Designing a minibinder for a CipC-like protein

How does a small protein cover a greasy patch that is bordered by charges of both signs? The largely helical site on this target, a CipC-like antibiotic response protein from the leotiomyceta fungi, posed that problem. Its phenylalanines and leucines lay among glutamates, lysines and arginines, which are costly to take out of water without a partner.

The target sequence: MFGFDESRDAHQQVYNDDDNQAKFSHELIGGAAAFEGMKLFEDNQRKEGKTVNHGFAKELLAGFVGAEVDRLAETKGMDEYDKVQAKRHAERSAENMYDQHYRDADQYDPNQYDQPNFRY

The starting binder, 70 residues forming three helices: EDFDALFRLLDAIGAEGRDLRRRAEVLRSAVETLYRYYARRGASPRSLASVRRQYERFRRRVERLYRRYR

Predicted starting complex, target first:
């Protein structure tokens, strides 16, 4: 199961392949998508500034992550089986990152908690 | 579009739908952000499938609540 460090490394590997020359496992694709999707989720929710319960926040996060897996699968040429596996890995990794950062929060509150660090 | 119809249903439910209306606004923002992000990158409609599924799941939940109050 990937956390922030593993997903960051996967993102760096996958997203620095500008010519789409490398082949990546579904675990690396999933980790990369989870990292990017988490970043997009945080950017959007912090612009909204609204508090939501953890269940709804995780549903939104899964939507962001799944969309990024769909994009990477198209760009990197994955078959349907690998895409399904990458989505499962990405969703678990994103939920792990969410829990790792928001463990002590009663709900998702962008006005009370700083976003995670998405820098390499 | 589809969100306009959803918001009309939530308005018809009234105060009991206020929490769901708040969630619908957040969901609309997320959908718009993803659409804008992927439109800039030239994404196909297939890349938005996960976003569409999330919208449809939420819409079904609202429709169930609406039937309960009809």
């Amino acid at each position: 199961m990937f956390g922030f460090d593993e997903s960051r490394d996967a993102h760096q590997q996958v997203y620095n392949d500008d010519d789409n020359q490398a082949k990546f496992s579904h675990e690396l694709i999933g980790g990369a998508a989870a990292f990017e999707g988490m970043k997009l989720f945080e950017d959007n929710q912090r612009k909204e500034g609204k508090t939501v319960n953890h269940g709804f926040a995780k549903e939104l996060l899964a939507g962001f992550v799944g969309a990024e897996v769909d994009r990477l699968a198209e760009t990197k040429g994955m078959d349907e089986y690998d895409k399904v596996q990458a989505k499962r890995h990405a969703e678990r990794s994103a939920e792990n990152m969410y829990d790792q950062h928001y463990r002590d929060a009663d709900q998702y509150d962008p006005n009370q908690y700083d976003q995670p660090n998405f820098r390499y | 579009e589809d969100f306009d119809a959803l918001f009309r249903l939530l308005d018809a439910i009234g105060a009991e739908g206020r929490d769901l209306r708040r969630r619908a606004e957040v969901l609309r923002s997320a959908v718009e952000t993803l659409y804008r992000y992927y439109a800039r990158r030239g994404a196909s409609p297939r890349s938005l499938a996960s976003v569409r599924r999330q919208y449809e799941r939420f819409r079904r939940r609202v429709e169930r609540l609406y039937r309960r109050y009809r």

All structures and binding effects described here came from computational prediction, and none was measured at the bench. Each mutant was built on the best design so far, called the parent, and edits were kept only when the mutant beat it. Every edit was to the binder.

1. L27F enlarged a helix 2 leucine that only grazed target L60. The mutant came out about level with the parent in the prediction. The new ring rested against L60, but the closer contact apparently added little, and leucine stayed.

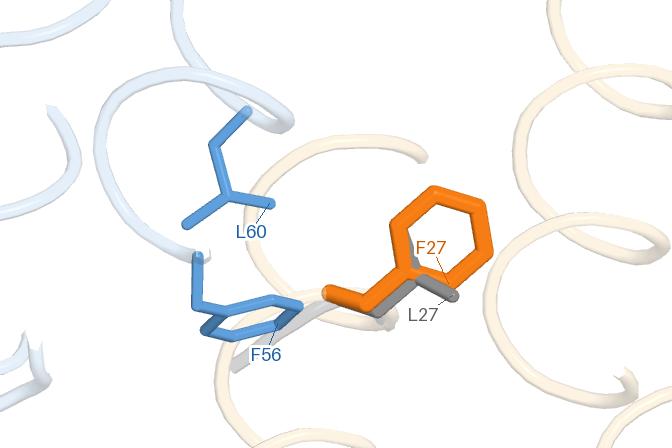
L27F near target F56 and L60, with the old side chain gray, the new one orange and target residues blue. The close-ups each come from a single predicted structure, whose polar contacts are dashed; the discussion ignores those that don't recur across predictions.

2. E25D and T33V changed helix 2, where E25 formed a salt bridge with target K50 and T33 hydrogen-bonded to target N44. The prediction put the pair behind. It gave no reliable placement for the binder, so new contacts could not be read. Aspartate has less reach and valine lacks a hydroxyl, and either might have cost a polar link.

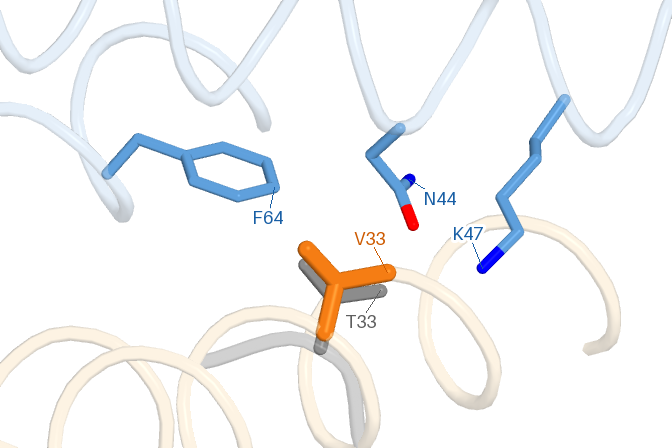
T33V with target N44, K47 and F64.

3. R22E and R41K replaced two helix 2 arginines. R22 hydrogen-bonded to the backbone of target T51, while R41 sat near the similarly charged target R71. This mutant came out ahead in the prediction and became the parent. E22 only brushed target K50, and K41 lay against R71. The binder shifted: its L34 met target A67 and its Y37 gained contacts with target E36 and E68, while its Y38 and S50 lost hydrogen bonds. The new seating may explain the gain, though neither edit was isolated.

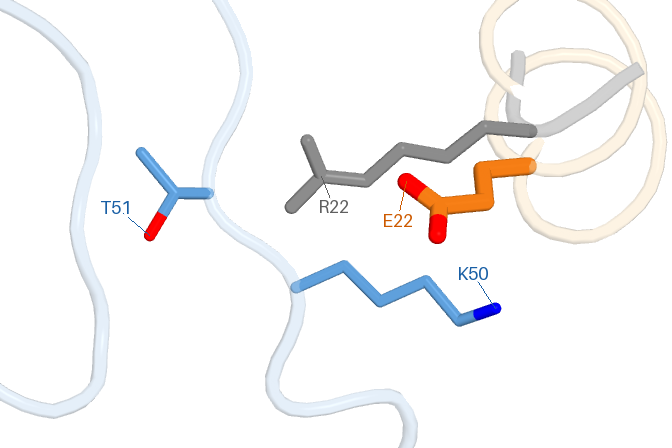
R22E with target K50 and T51.

4. R23E reversed the charge of a helix 2 residue lying against target F56, and K41R restored arginine beside target R71. Together they fell behind in the prediction. Both kept their neighbours, but the binder moved again. Its Y38 regained hydrogen bonds to target E68, while helix 2 lost contacts with target F64, A67 and E36, possibly a poor exchange.

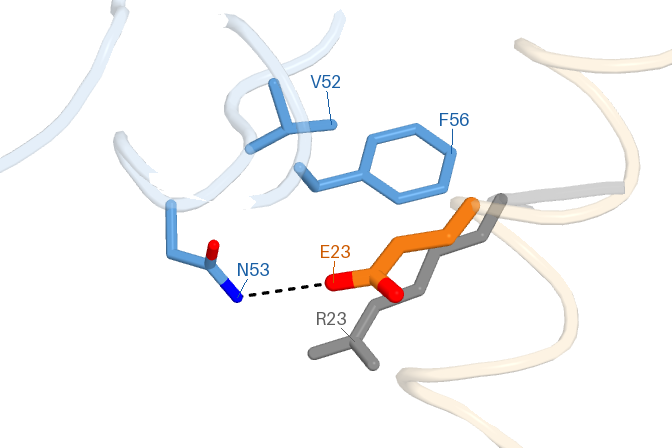
R23E with target V52, N53 and F56.

5. D2A, L34I and S47M came together. D2, in the opening loop, had no stable partner; L34 in helix 2 touched target F64 and A67; S47 in helix 3 hydrogen-bonded to target E74. The trio came out ahead in the prediction and was kept. The backbone of A2 bonded to target D70, I34 retained leucine's contacts, and M47 lay along target R71 and E74. Removing an acid near D70 may have helped, as may covering the carbon stems of charged side chains with methionine.

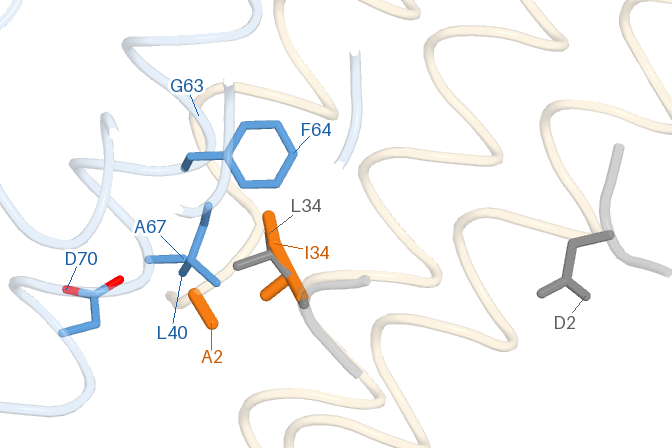
L34I and D2A with target L40, G63, F64, A67 and D70.

6. D4E and L6M altered helix 1, where D4 made no lasting contact and L6 sat against target G63. The predicted result was roughly a tie, leaving the parent unchanged. M6 also reached target F64, but binder A2 lost its bond to target D70, perhaps cancelling any benefit.

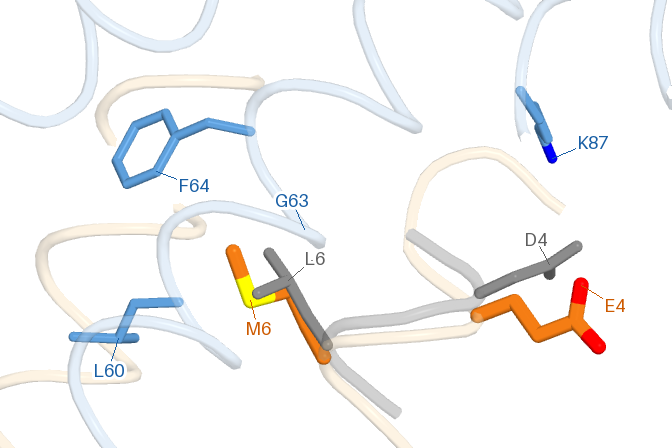
L6M and D4E with target L60, G63, F64 and K87.

7. S29T and I34W enlarged two helix 2 residues. S29 hydrogen-bonded to target N44 and E48, and I34 touched target F64 and A67. This mutant came out far behind in the prediction. T29 lost the N44 bond, while W34 spread onto target G63 and binder L6 lost its contact there. Tryptophan may have crowded helix 1, although the missing bond could also have mattered.

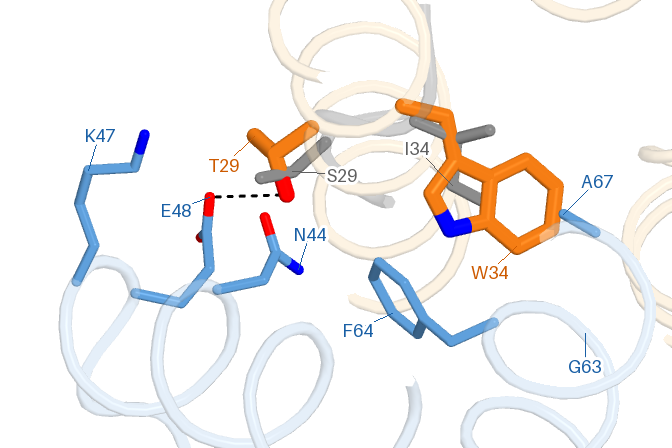
I34W and S29T with target N44, E48, G63, F64 and A67.

8. I13V trimmed a helix 1 residue touching target F56, and R57E reversed a helix 3 charge with no regular target partner. The prediction placed this mutant ahead, making it the parent. V13 scarcely reached F56, while binder L27 now met that ring. Local repacking or the lower positive charge could have been responsible.

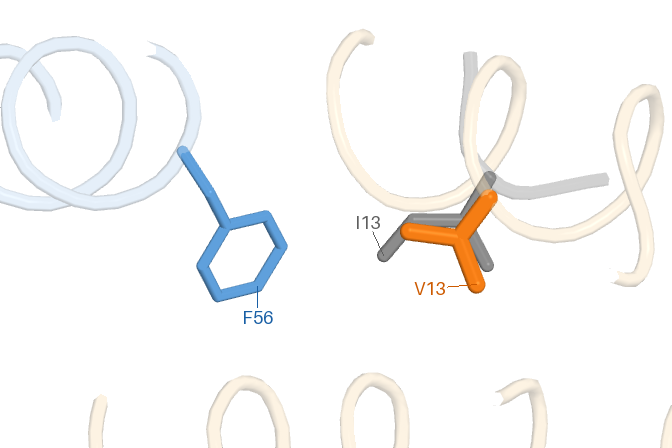
I13V with target F56.

9. E1M replaced the binder's first residue, an acid close to the acidic target D70. It came out far behind in the prediction. Methionine only skimmed target D70 and K87, binder Y37 lost its packing against target E36, and binder Y38 lost a hydrogen bond to the backbone of target R71. Removing an apparent repulsion had not helped, and the local contacts did not explain why.

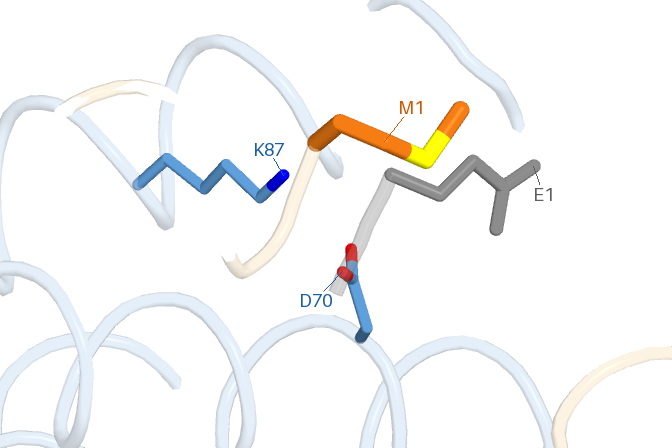
E1M with target D70 and K87.

10. A39K put lysine at a helix 2 position that made no sustained contact with the target. In the prediction it came out ahead, and it was carried forward. K39 found no partner either, so the contacts left this gain unexplained.

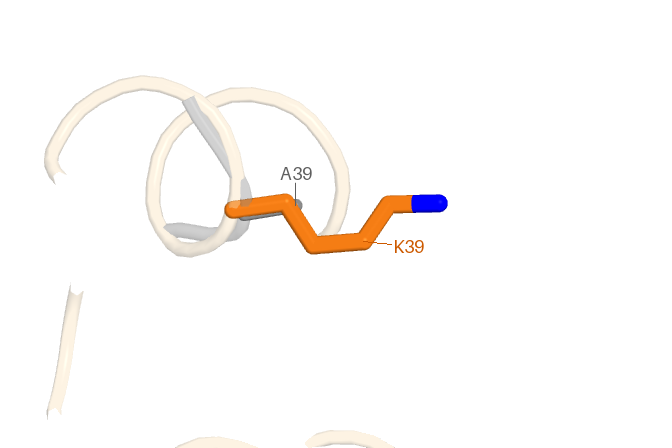
A39K, with no target residue near enough to draw.

11. I34R, K41R and M47F changed residues that touched target F64 and A67, target R71, and target R71 and E74, respectively. The combination landed far behind in the prediction. R34 bonded to the backbone of target G63, R41 formed a salt bridge with target E68, and F47 also reached target D70. However, binder A2 and L6 lost contacts. Burying a charge beside F64 and dislodging the start of the binder plausibly outweighed the new bonds.

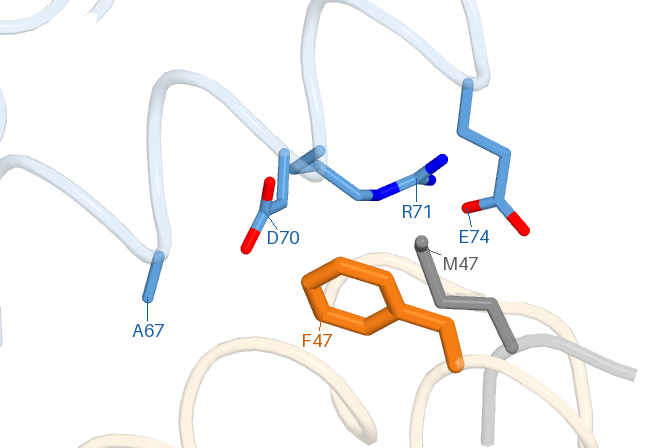
M47F with target A67, D70, R71 and E74.

12. A12K lengthened a helix 1 residue with no stable contact, and V26L enlarged a helix 2 residue touching target K50 and F56. The pair came out ahead in the prediction and joined the parent. K12 formed a salt bridge with target E59, L26 added target E48 to its neighbours, and binder L27 settled against target L60. Both charge pairing and fuller packing may have contributed.

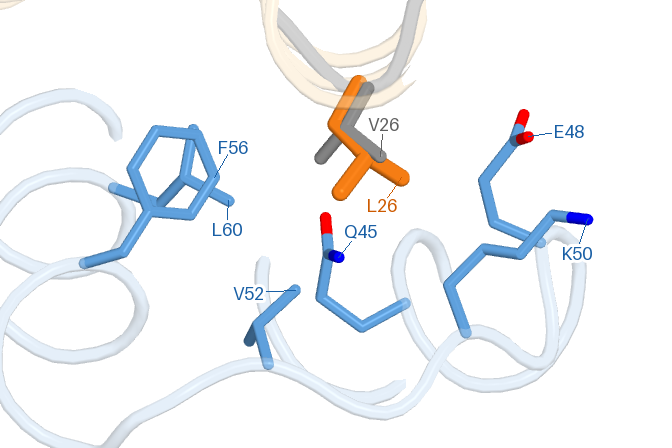
V26L with target E48, K50, F56 and L60.

13. A30V enlarged the helix 2 alanine facing target F64, while F58L changed a helix 3 residue with no consistent target contact. The prediction left this mutant far behind. V30 reached target L60 as well, and L58 remained uninvolved. Binder L27 lost its L60 contact, and binder S29 and Y38 lost hydrogen bonds. F58 might have supported the binder's own fold, but this mutant alone could not separate the edits.

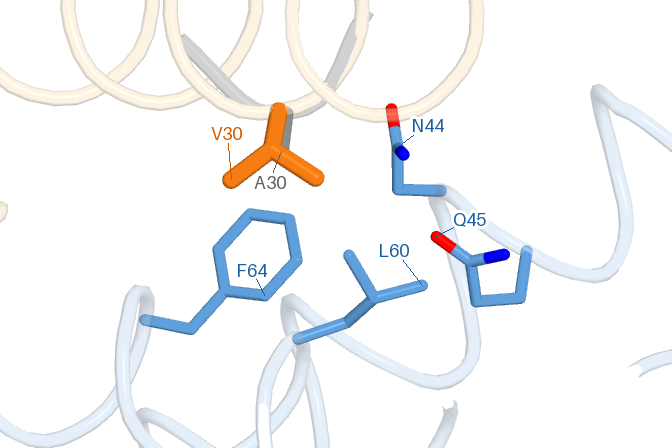
A30V with target N44, Q45, L60 and F64.

14. L27I was paired with A30V, at positions touching target L60 and F64, respectively. These finished about even with the parent in the prediction and were not kept. I27 turned to target F56, and V30 again touched both L60 and F64. Valine was tolerable here, which cast suspicion on F58L in the previous mutant, although the different residue at position 27 might also have mattered.

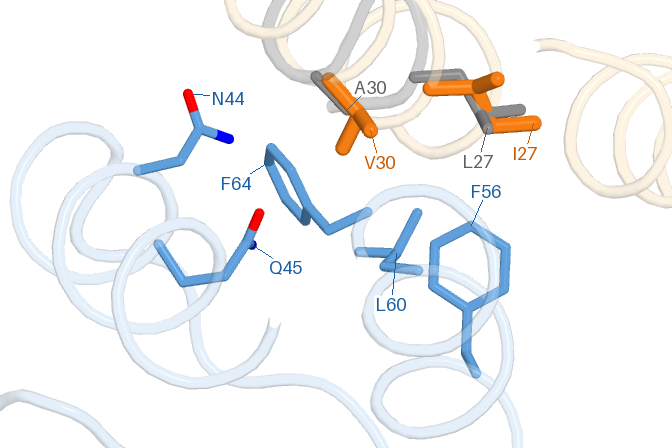
A30V and L27I with target F56, L60 and F64.

15. A2D, L9I and R23Q edited three contact residues. A2 touched target A67 and bonded to target D70, L9 in helix 1 spanned target F56, E59 and L60, and R23 leaned on F56. The mutant came out far behind in the prediction. D2 placed a negative charge against D70 without the backbone bond, I9 lost L60, and Q23 kept F56. Repulsion and thinner packing were both plausible causes.

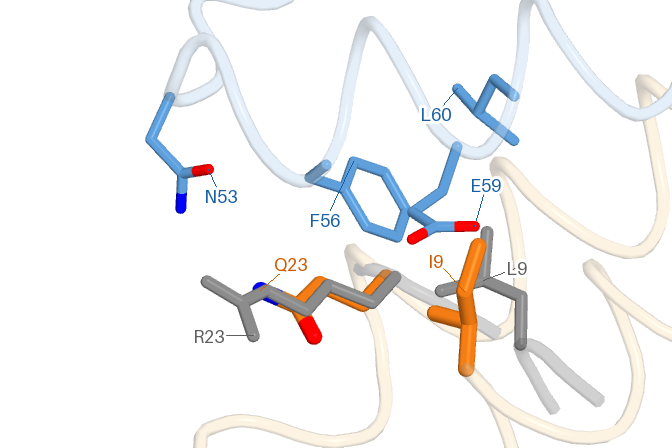
L9I and R23Q with target N53, F56, E59 and L60.

16. L27I, now alone, reshaped the leucine resting on target L60. Neither mutant nor parent pulled clearly ahead in the prediction, so leucine remained. I27 again exchanged L60 for target F56, suggesting that either hydrophobic neighbour would serve.

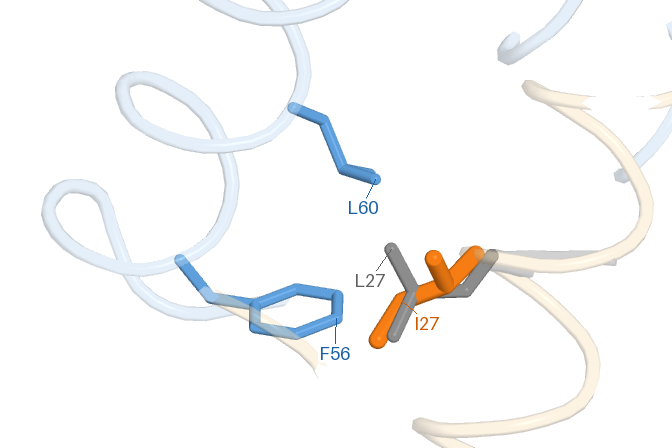
L27I with target F56 and L60.

17. L27Y and A30F put aromatic rings where the parent touched target L60 and F64. In the prediction, they trailed far behind. Y27 contacted target F56 and L60, and F30 covered target G63 and F64. Binder L6 lost G63, as it had in the mutant carrying W34, and binder Y38 lost its bond to target R71. The two rings together probably demanded too much room.

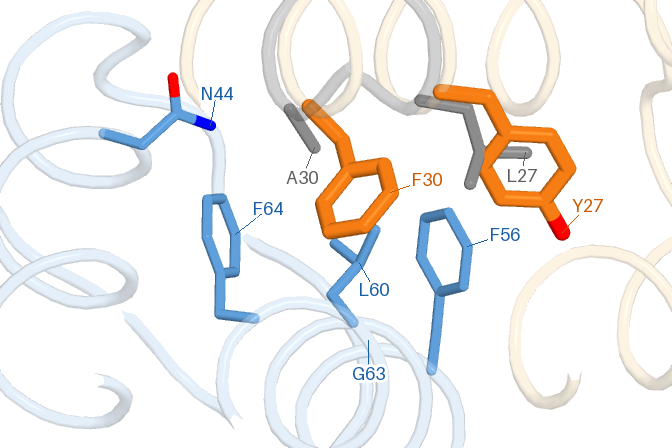
A30F and L27Y with target F56, L60, G63 and F64.

18. A5G removed a helix 1 methyl group that lightly brushed target A62 and G63, and A30T changed the alanine against target F64. The mutant came out about level in the prediction and was set aside. G5 had no lasting contact, while T30 kept F64, again suggesting room for a modest side chain.

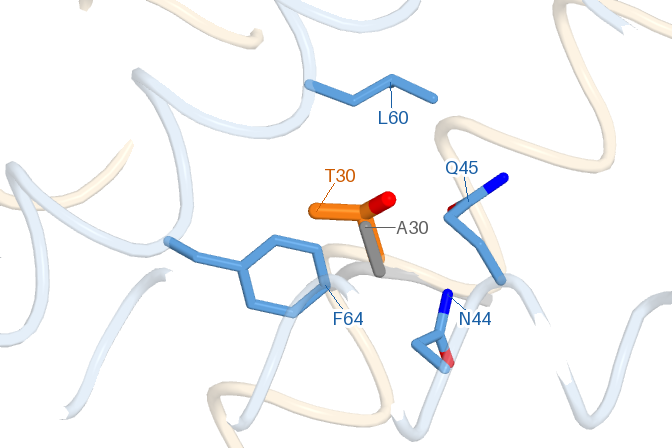
A30T with target N44, Q45, L60 and F64.

19. L6M and K12E changed the helix 1 residues that touched target G63 and paired with target E59. The prediction put them far behind the parent. M6 reached target L60, G63 and F64, whereas E12 had no stable partner. Because L6M had been tolerated in mutant 6, the likelier cause was trading a salt bridge for an acid near E59.

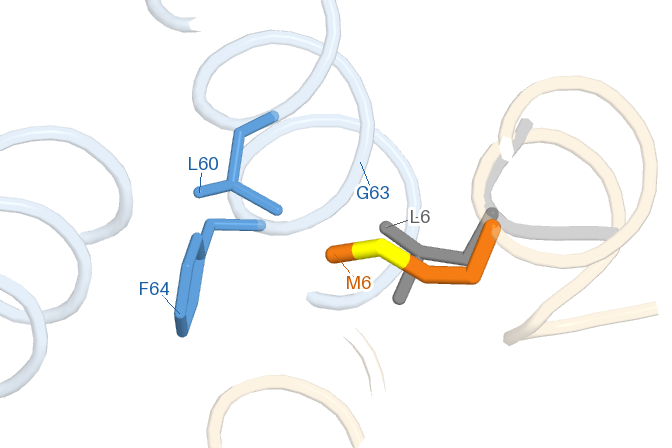
L6M with target L60, G63 and F64.

The best design overall was mutant 12, carrying D2A, A12K, I13V, R22E, V26L, L34I, A39K, R41K, S47M and R57E. It came out far ahead of the starting binder in the prediction, with a confidently modelled interface.

Its sequence: EAFDALFRLLDKVGAEGRDLRERAELLRSAVETIYRYYKRKGASPRMLASVRRQYEEFRRRVERLYRRYR

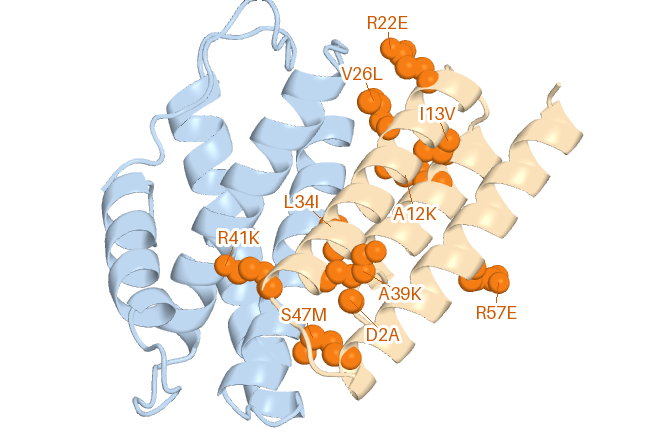
The final complex, with the target pale blue, the binder pale orange and side chains that differ from the start as orange spheres.

Against this target, the predictions favored a hydrophobic centre built from moderately sized side chains. Binder leucines 6, 9, 26 and 27, together with A30 and I34, covered target F56, L60, G63, F64 and A67. Position 27 also accepted isoleucine or phenylalanine, and position 30 could accommodate threonine or, alongside I27, valine.

Around that centre, they favored matched polar groups: the hydroxyls of binder S29 and T33 facing target N44, with S29 also reaching target E48, and a positive residue at position 12 facing target E59. Binder Y37 and Y38 combined packing with hydrogen bonds around target R71, M47 lay across target R71 and E74, and a small, neutral A2 offered its backbone to target D70. The predictions also preferred binder E1 and K39, for unclear reasons.

The changes to avoid, judging from mutants with several edits, were tryptophan or arginine at binder position 34, paired rings at 27 and 30, acids at 2, 12 or 23, and loss of F58 or of the polar links at 25 and 33. Extra contacts often brought no predicted gain when existing ones were lost to make them.